The target is a TIGR03792 family protein from an Acidimicrobiaceae bacterium.

Target sequence: MRPPYAPGRRTLKSPAALPCGSPSASTLRLMVIEFLTFEVDPVERDEWLAEEERHWSRYLESRPGFAGKEIWVDDDDPGRVHAVIRWETQQAWDDVPGADVKAVDEAMGEWFREAAMRAFRVVRDC

Starting minibinder: EEPMTLKELIALHAKLEKELKKKLKGKKFYLSRSEKSGNIRLTLAGNSFLIKGNSDGIFEVYIYRRWYEAKNFDELVDFILEYQ

Structure prediction before any mutation:
């Protein structure tokens, strides 16, 4: 639960506020979201997550331009898991070798799960 | 079997751009390439494709965490168009 009502000690009025979503020269320079959706057996979910972290998160941590990864779980749908990966640029994501993708997926072994994969460009951020 | 050369990669990127502009009839898509990895990445209708080819003109396409093979450029385009 967010506290959306925390009235404010935060000064919401910066005198020199920079605009959200500063202009970008090209789409290749925008932050990109790799958004994965898995359906996994809820009984196995925590063990699957440990393997996903051991292999994929460990690999991603060292990639140039990797900017973070979050795992989202819906309490009302415990078998649905989203991996939300932030890349500083499209180029950083493009630079990941396909052979590495194959190797990390193979390392998952029996824990490999397919996922829907969507991509988003971040056109505004604050 | 052999990876594409840089010249072949640049040519494939341009060929895909041209063909997809023609066949998608105004639908937006984004193509990018990495000279470091030899990959082309395509975003179309929110879907992300990783595309790589070899010197024999065979392509591999990664989408939804599965790898698919296209035996030539026309098959590659046809596969992509299923997701428009």
């Amino acid at each position: 639960m967010r506290p959306p009502y925390a009235p404010g000690r935060r000064t919401l009025k910066s005198p020199a506020a920079l605009p959200c979503g500063s202009p970008s020269a090209s789409t290749l320079r925008l932050m990109v979201i790799e958004f994965l959706t898995f359906e996994v057996d809820p009984v196995e979910r925590d063990e699957w997550l440990a393997e996903e972290e051991r292999h994929w998160s460990r690999y991603l941590e060292s990639r140039p331009g990797f900017a973070g990864k979050e795992i989202w779980v819906d309490d009302d749908d415990p078998g649905r898991v989203h991996a939300v990966i932030r890349w500083e640029t499209q180029q950083a994501w493009d630079d990941v070798p396909g052979a590495d993708v194959k190797a990390v997926d193979e390392a998952m072994g029996e824990w490999f799960r397919e996922a829907a994969m969507r991509a988003f460009r971040v056109v505004r951020d604050c | 079997e052999e990876p594409m050369t840089l010249k072949e990669l640049i040519a494939l990127h341009a060929k895909l751009e041209k063909e997809l502009k023609k066949k998608l009839k105004g639908k937006k898509f984004y193509l990018s390439r990495s000279e470091k990895s030899g990959n082309i990445r395509l975003t179309l209708a929110g879907n992300s494709f990783l595309i790589k080819g070899n010197s024999d003109g065979i392509f591999e396409v990664y989408i939804y965490r599965r790898w698919y093979e296209a035996k030539n450029f026309d098959e590659l385009v046809d596969f992509i168009l299923e997701y428009q």

All structures and outcomes here are computed predictions, and none has been measured in an assay.

The first candidate is S37A, with the starting binder as the reference. The binder's loop residue S37 hydrogen bonds to the backbone of target D94 and rests against D95. Computationally, S37A is predicted to weaken binding. Alanine touches target D95 and P97 but has no hydroxyl for the hydrogen bond, which probably explains the cost. The backbone hydrogen bond from binder A45 to target R118 also goes.

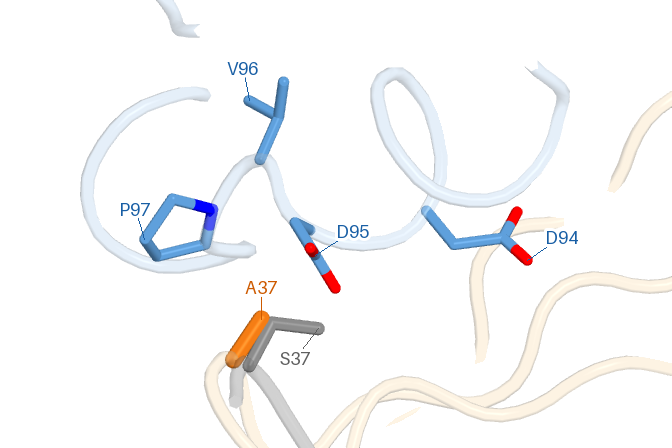
S37A near target D94 to P97, with the old side chain gray, the new one orange and target residues blue. Only one of the repeated predictions is pictured each time, with dashes for its possible hydrogen bonds; the text goes by what most predictions agree on, which may be fewer bonds.

S37A+N47A pairs that mutation with one in the binder's third strand, where N47 only grazes target M117 and R118. The pair is a predicted loss for binding. A47 is just as peripheral and A37 touches only target D95, so the missing serine hydrogen bond remains the likely problem.

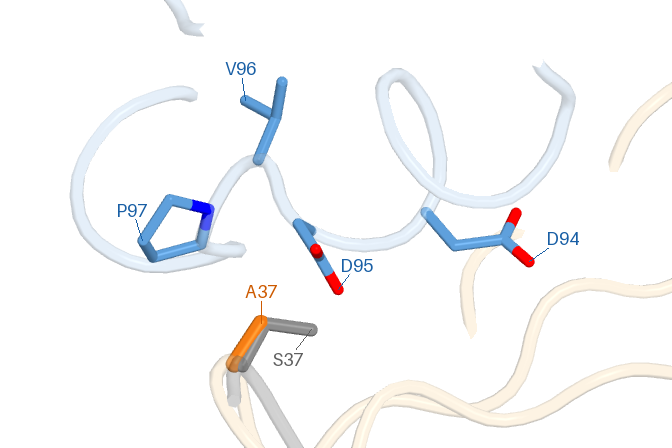
S37A beside target D94, D95, V96 and P97.

N39L changes a second-strand residue that hydrogen bonds to the backbone of target V96. Here, predicted binding gets much worse. The model cannot place the binder reliably, leaving no contacts to read. Leucine is close to asparagine in size but cannot satisfy a backbone polar group, which may be what this spot requires.

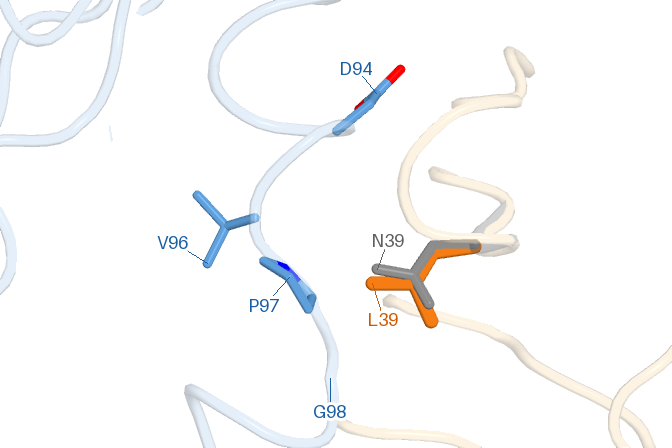
N39L overlaid on the reference pose, near target D94, V96, P97 and G98.

K36L replaces a loop lysine lying against target D95. With K36L installed, the binder is predicted to be far inferior, and its docking becomes uncertain. Plausibly, a greasy side chain is a poor neighbor for a carboxylate that previously had a positive charge nearby.

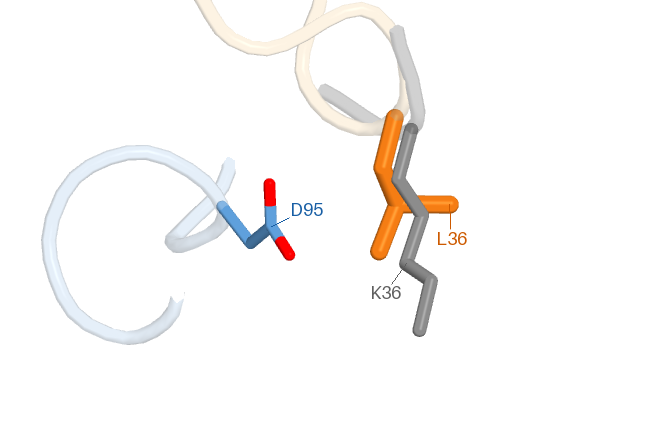
K36L next to target D95.

K36R+E60D changes the same lysine along with fourth-strand E60, which forms a salt bridge with target K102. The predicted outcome is a less stable complex. R36 makes a salt bridge with target D95, but D60 hardly reaches K102, and binder A45 loses its hydrogen bond to target R118. The shorter acid is a reasonable suspect, although neither mutation is tested alone.

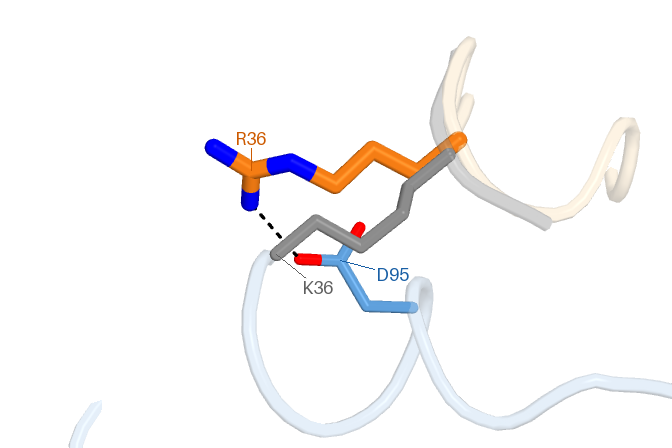
K36R next to target D95.

N47Q lengthens the third-strand asparagine at the fringe of target M117 and R118. In the computation, N47Q is predicted to strengthen binding. Glutamine makes equally scant contact with those residues, so the contacts don't explain the gain. This candidate becomes the reference.

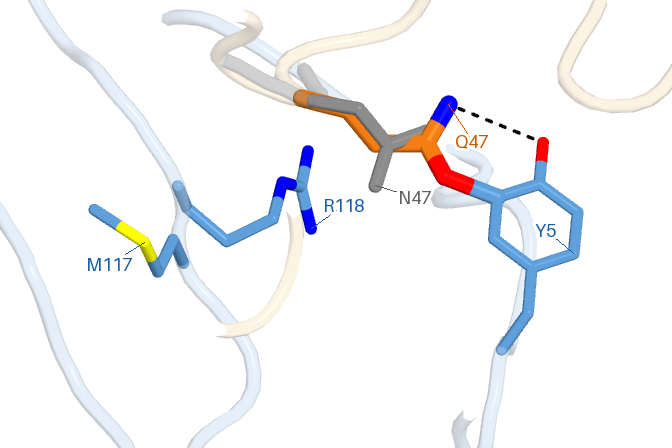
N47Q near target M117 and R118, with the old binder overlaid on the new pose.

S34H+W67T changes two separate sites. First-strand S34 sits against target D94 and D95 and hydrogen bonds to D95, while fifth-strand W67 covers target G98, V101 and K102. The pair is a large predicted loss for binding, with no dependable placement of the binder. Histidine may crowd the aspartates, and threonine offers much less surface than tryptophan, but their effects can't be separated.

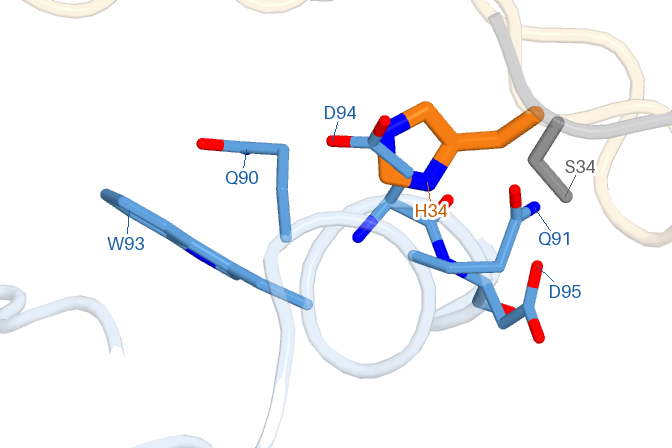
S34H overlaid on the reference pose, near target Q90, Q91, W93, D94 and D95.

Y30M+S32T alters the binder's first strand, where Y30 currently touches target Q90 and S32 hydrogen bonds to target D94. With this pair, predicted binding gets better. M30 contacts target P19, P23 and Q90, while T32 keeps the D94 hydrogen bond and adds contact with P23 and Q90. Binder E17, in the first helix, now meets target G21 and hydrogen bonds to S22.

A flexible methionine and an extra methyl group may give the target's proline-containing loop a better surface to settle on, though neither mutation earns the credit alone. Both join Q47 in the new reference.

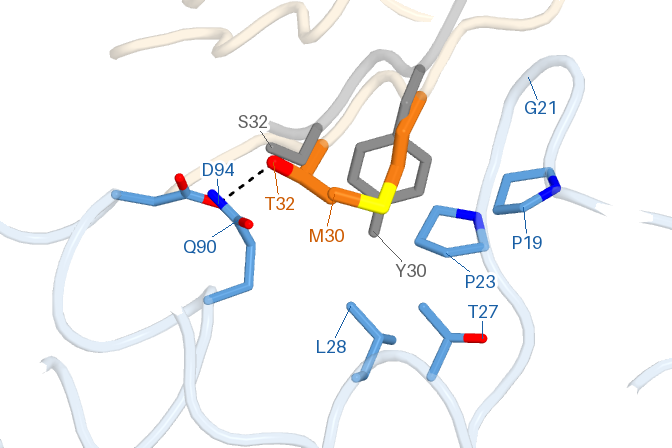
Y30M+S32T among target P19, G21, P23, Q90 and D94.

Q47N+R66K restores the asparagine near target M117 and R118 and swaps fifth-strand R66, which lies against target E114 and forms a salt bridge with it. With both installed, the binder is expected to be inferior. K66 keeps those interactions and N47 stays marginal, although binder K36 loses a salt bridge it makes with target D95 in the reference. Undoing the earlier glutamine gain could account for the result.

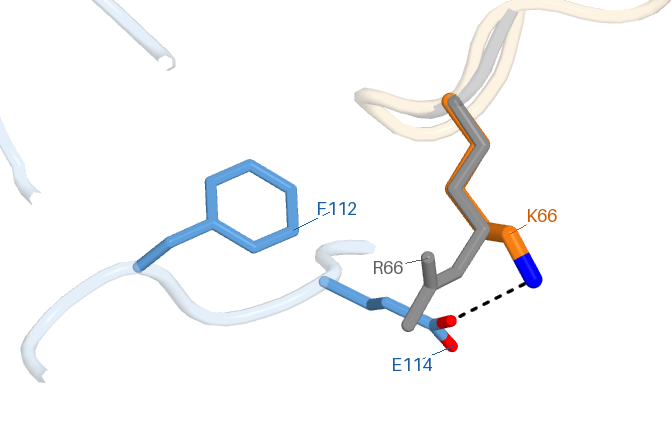
R66K near target F112 and E114.

E17D+R66A shortens two charged side chains: helical E17, which engages target G21 and S22, and R66, the partner of target E114. The predicted outcome is a strongly destabilized complex. D17 holds no consistent target contact, A66 scarcely reaches E114, and binder F29 loses its contacts with target C20 and G21, including a backbone hydrogen bond. Two separate anchors seem to give way, with unknown shares of the blame.

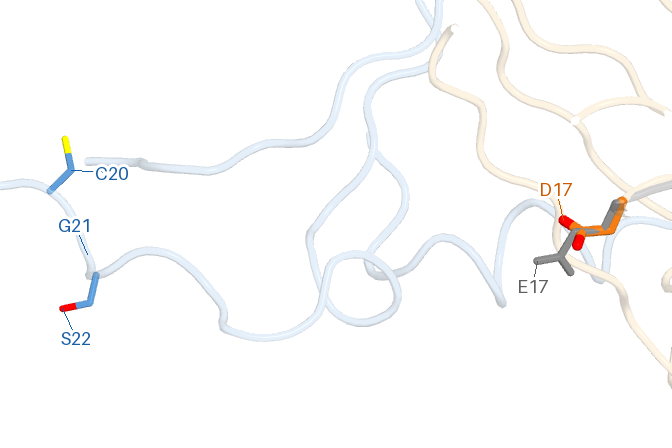
E17D beside target C20, G21 and S22.

Q47N now comes alone, changing the glutamine that skims target M117 and R118. It is predicted to weaken binding. The local contacts look the same, but binder E17 lets go of target G21 and S22, while binder R65 gains contact with target W56. This agrees with the earlier preference for glutamine, perhaps through an indirect effect on the pose. It also means the Q47N+R66K result can't be pinned on lysine.

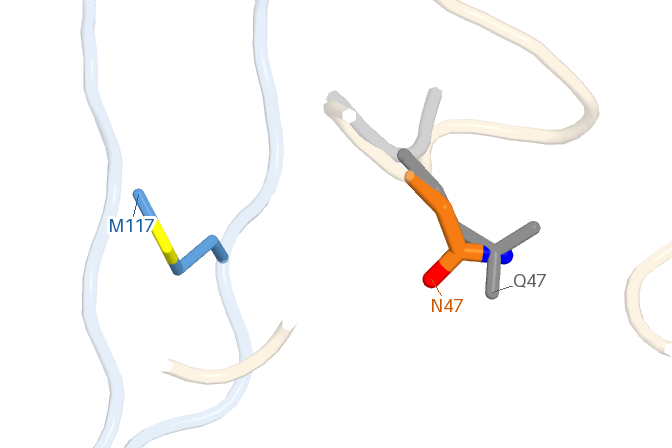
Q47N near target M117.

Y64F removes the hydroxyl from a loop tyrosine resting on target A116 and M117. The mutation is roughly binding-neutral in the prediction. F64 trades those contacts for a backbone hydrogen bond with target A115, and binder R66 picks up target F112. The hydroxyl appears dispensable, but the reference keeps Y64.

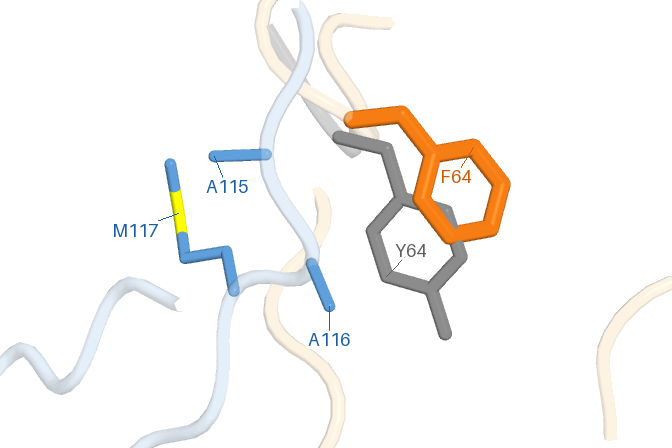
Y64F beside target A115, A116 and M117.

S37K+R41V changes two partners of target D94. Loop residue S37 hydrogen bonds to its backbone, while second-strand R41 forms a salt bridge with it and leans on target W93. For this candidate, predicted binding gets far worse, and no trustworthy arrangement of the complex emerges. Valine cannot make the salt bridge and lysine may be too long for the serine's niche, so either or both could be responsible.

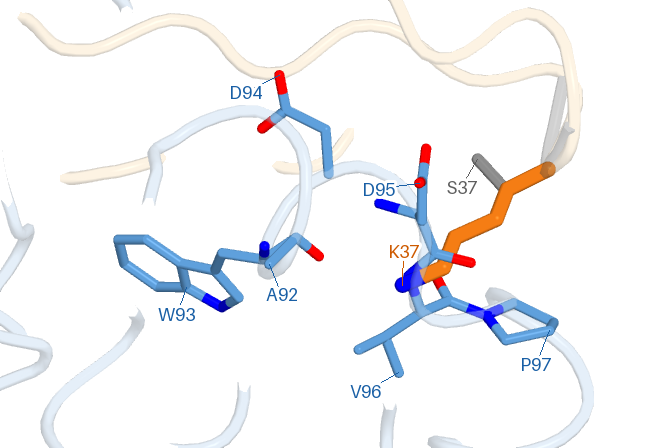
S37K overlaid on the reference pose, along target A92 to P97.

S37A+R66K changes the serine bonded to the backbone of target D94 and the arginine paired with target E114. With these installed, the binder is predicted to be much inferior. A37 again touches target D95 and P97 without the hydrogen bond, and K66 keeps the salt bridge but loses the accompanying packing. Binder E17 and L31 also lose contacts with the target's G21 and S22 stretch. The drop exceeds that of S37A alone, but the reference has changed since then, so lysine's role is uncertain.

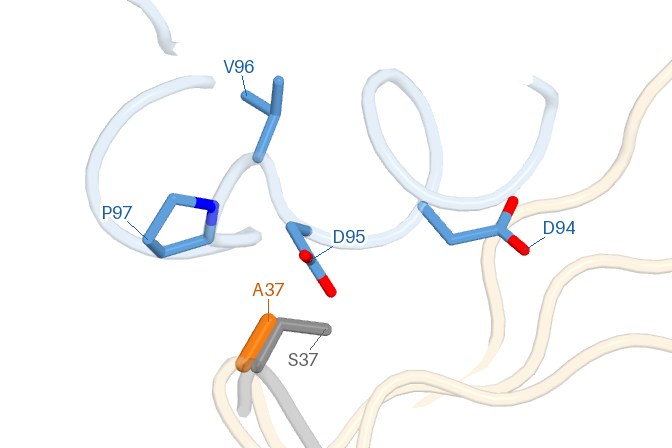
S37A near target D94, D95, V96 and P97.

K28E reverses the charge of a binder loop residue touching target L18. The predicted outcome is a complex of about the same stability. E28 contacts target L18 and P19, both nonpolar, which may be why the sign of the charge matters little. The reference keeps K28.

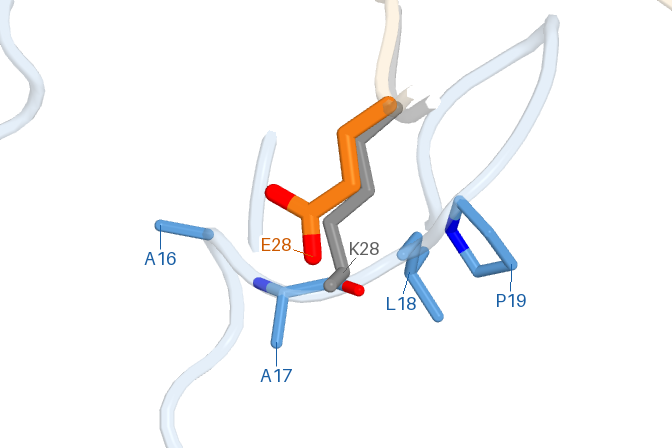
K28E beside target A16, A17, L18 and P19.

T32S+R66K changes the first-strand threonine that contacts target P23, Q90 and D94, together with the arginine at target E114. The pair is predicted to weaken binding greatly. S32 keeps the D94 hydrogen bond but loses P23 and Q90, and binder E17 disengages from target G21 and S22. K66 retains its E114 interactions. This suggests the threonine methyl helps seat the target loop, although a contribution from R66K can't be excluded.

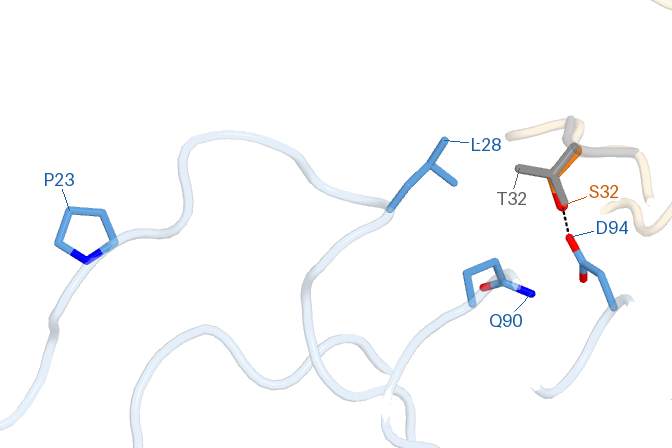
T32S among target P23, L28, Q90 and D94.

The best design overall is Y30M+S32T+N47Q, with a confidently modelled interface and far better predicted binding than the start.

Final sequence: EEPMTLKELIALHAKLEKELKKKLKGKKFMLTRSEKSGNIRLTLAGQSFLIKGNSDGIFEVYIYRRWYEAKNFDELVDFILEYQ

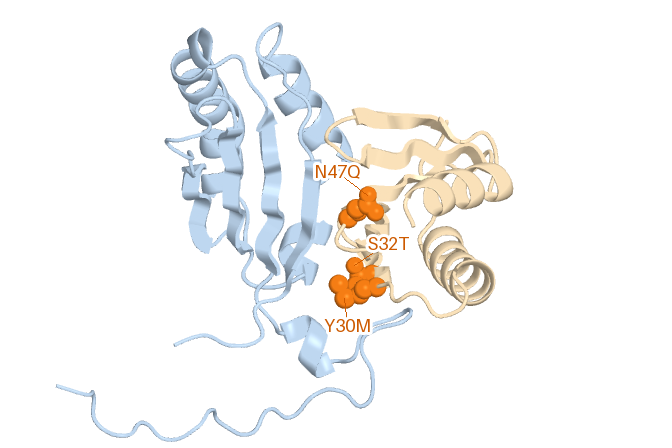
The final complex, with the target pale blue, the binder pale orange and the side chains that differ from the start as orange spheres.

Against this target, the predictions favor precise polar partners for its D94 to V96 stretch: small hydroxyl side chains at binder positions 34 and 37, an amide at 39, and positive charges at 36 and 41. The single mutations give the clearest warnings, against leucine at 36 or 39 and alanine at 37.

For the target's P19 to P23 loop, they favor M30 and T32 together, supported by a full-length glutamate at binder position 17 and backbone hydrogen bonds from binder F29 and L31. Glutamine is preferred over asparagine at 47, despite making little direct contact.

Elsewhere, the favored design keeps binder E60 long enough to reach target K102, a bulky W67 over target G98 to K102, and R66 against target E114. That evidence comes from paired mutations, so it argues only tentatively against shortening these side chains. Binder positions 28 and 64 look more forgiving, accepting glutamate and phenylalanine respectively with little predicted change in binding.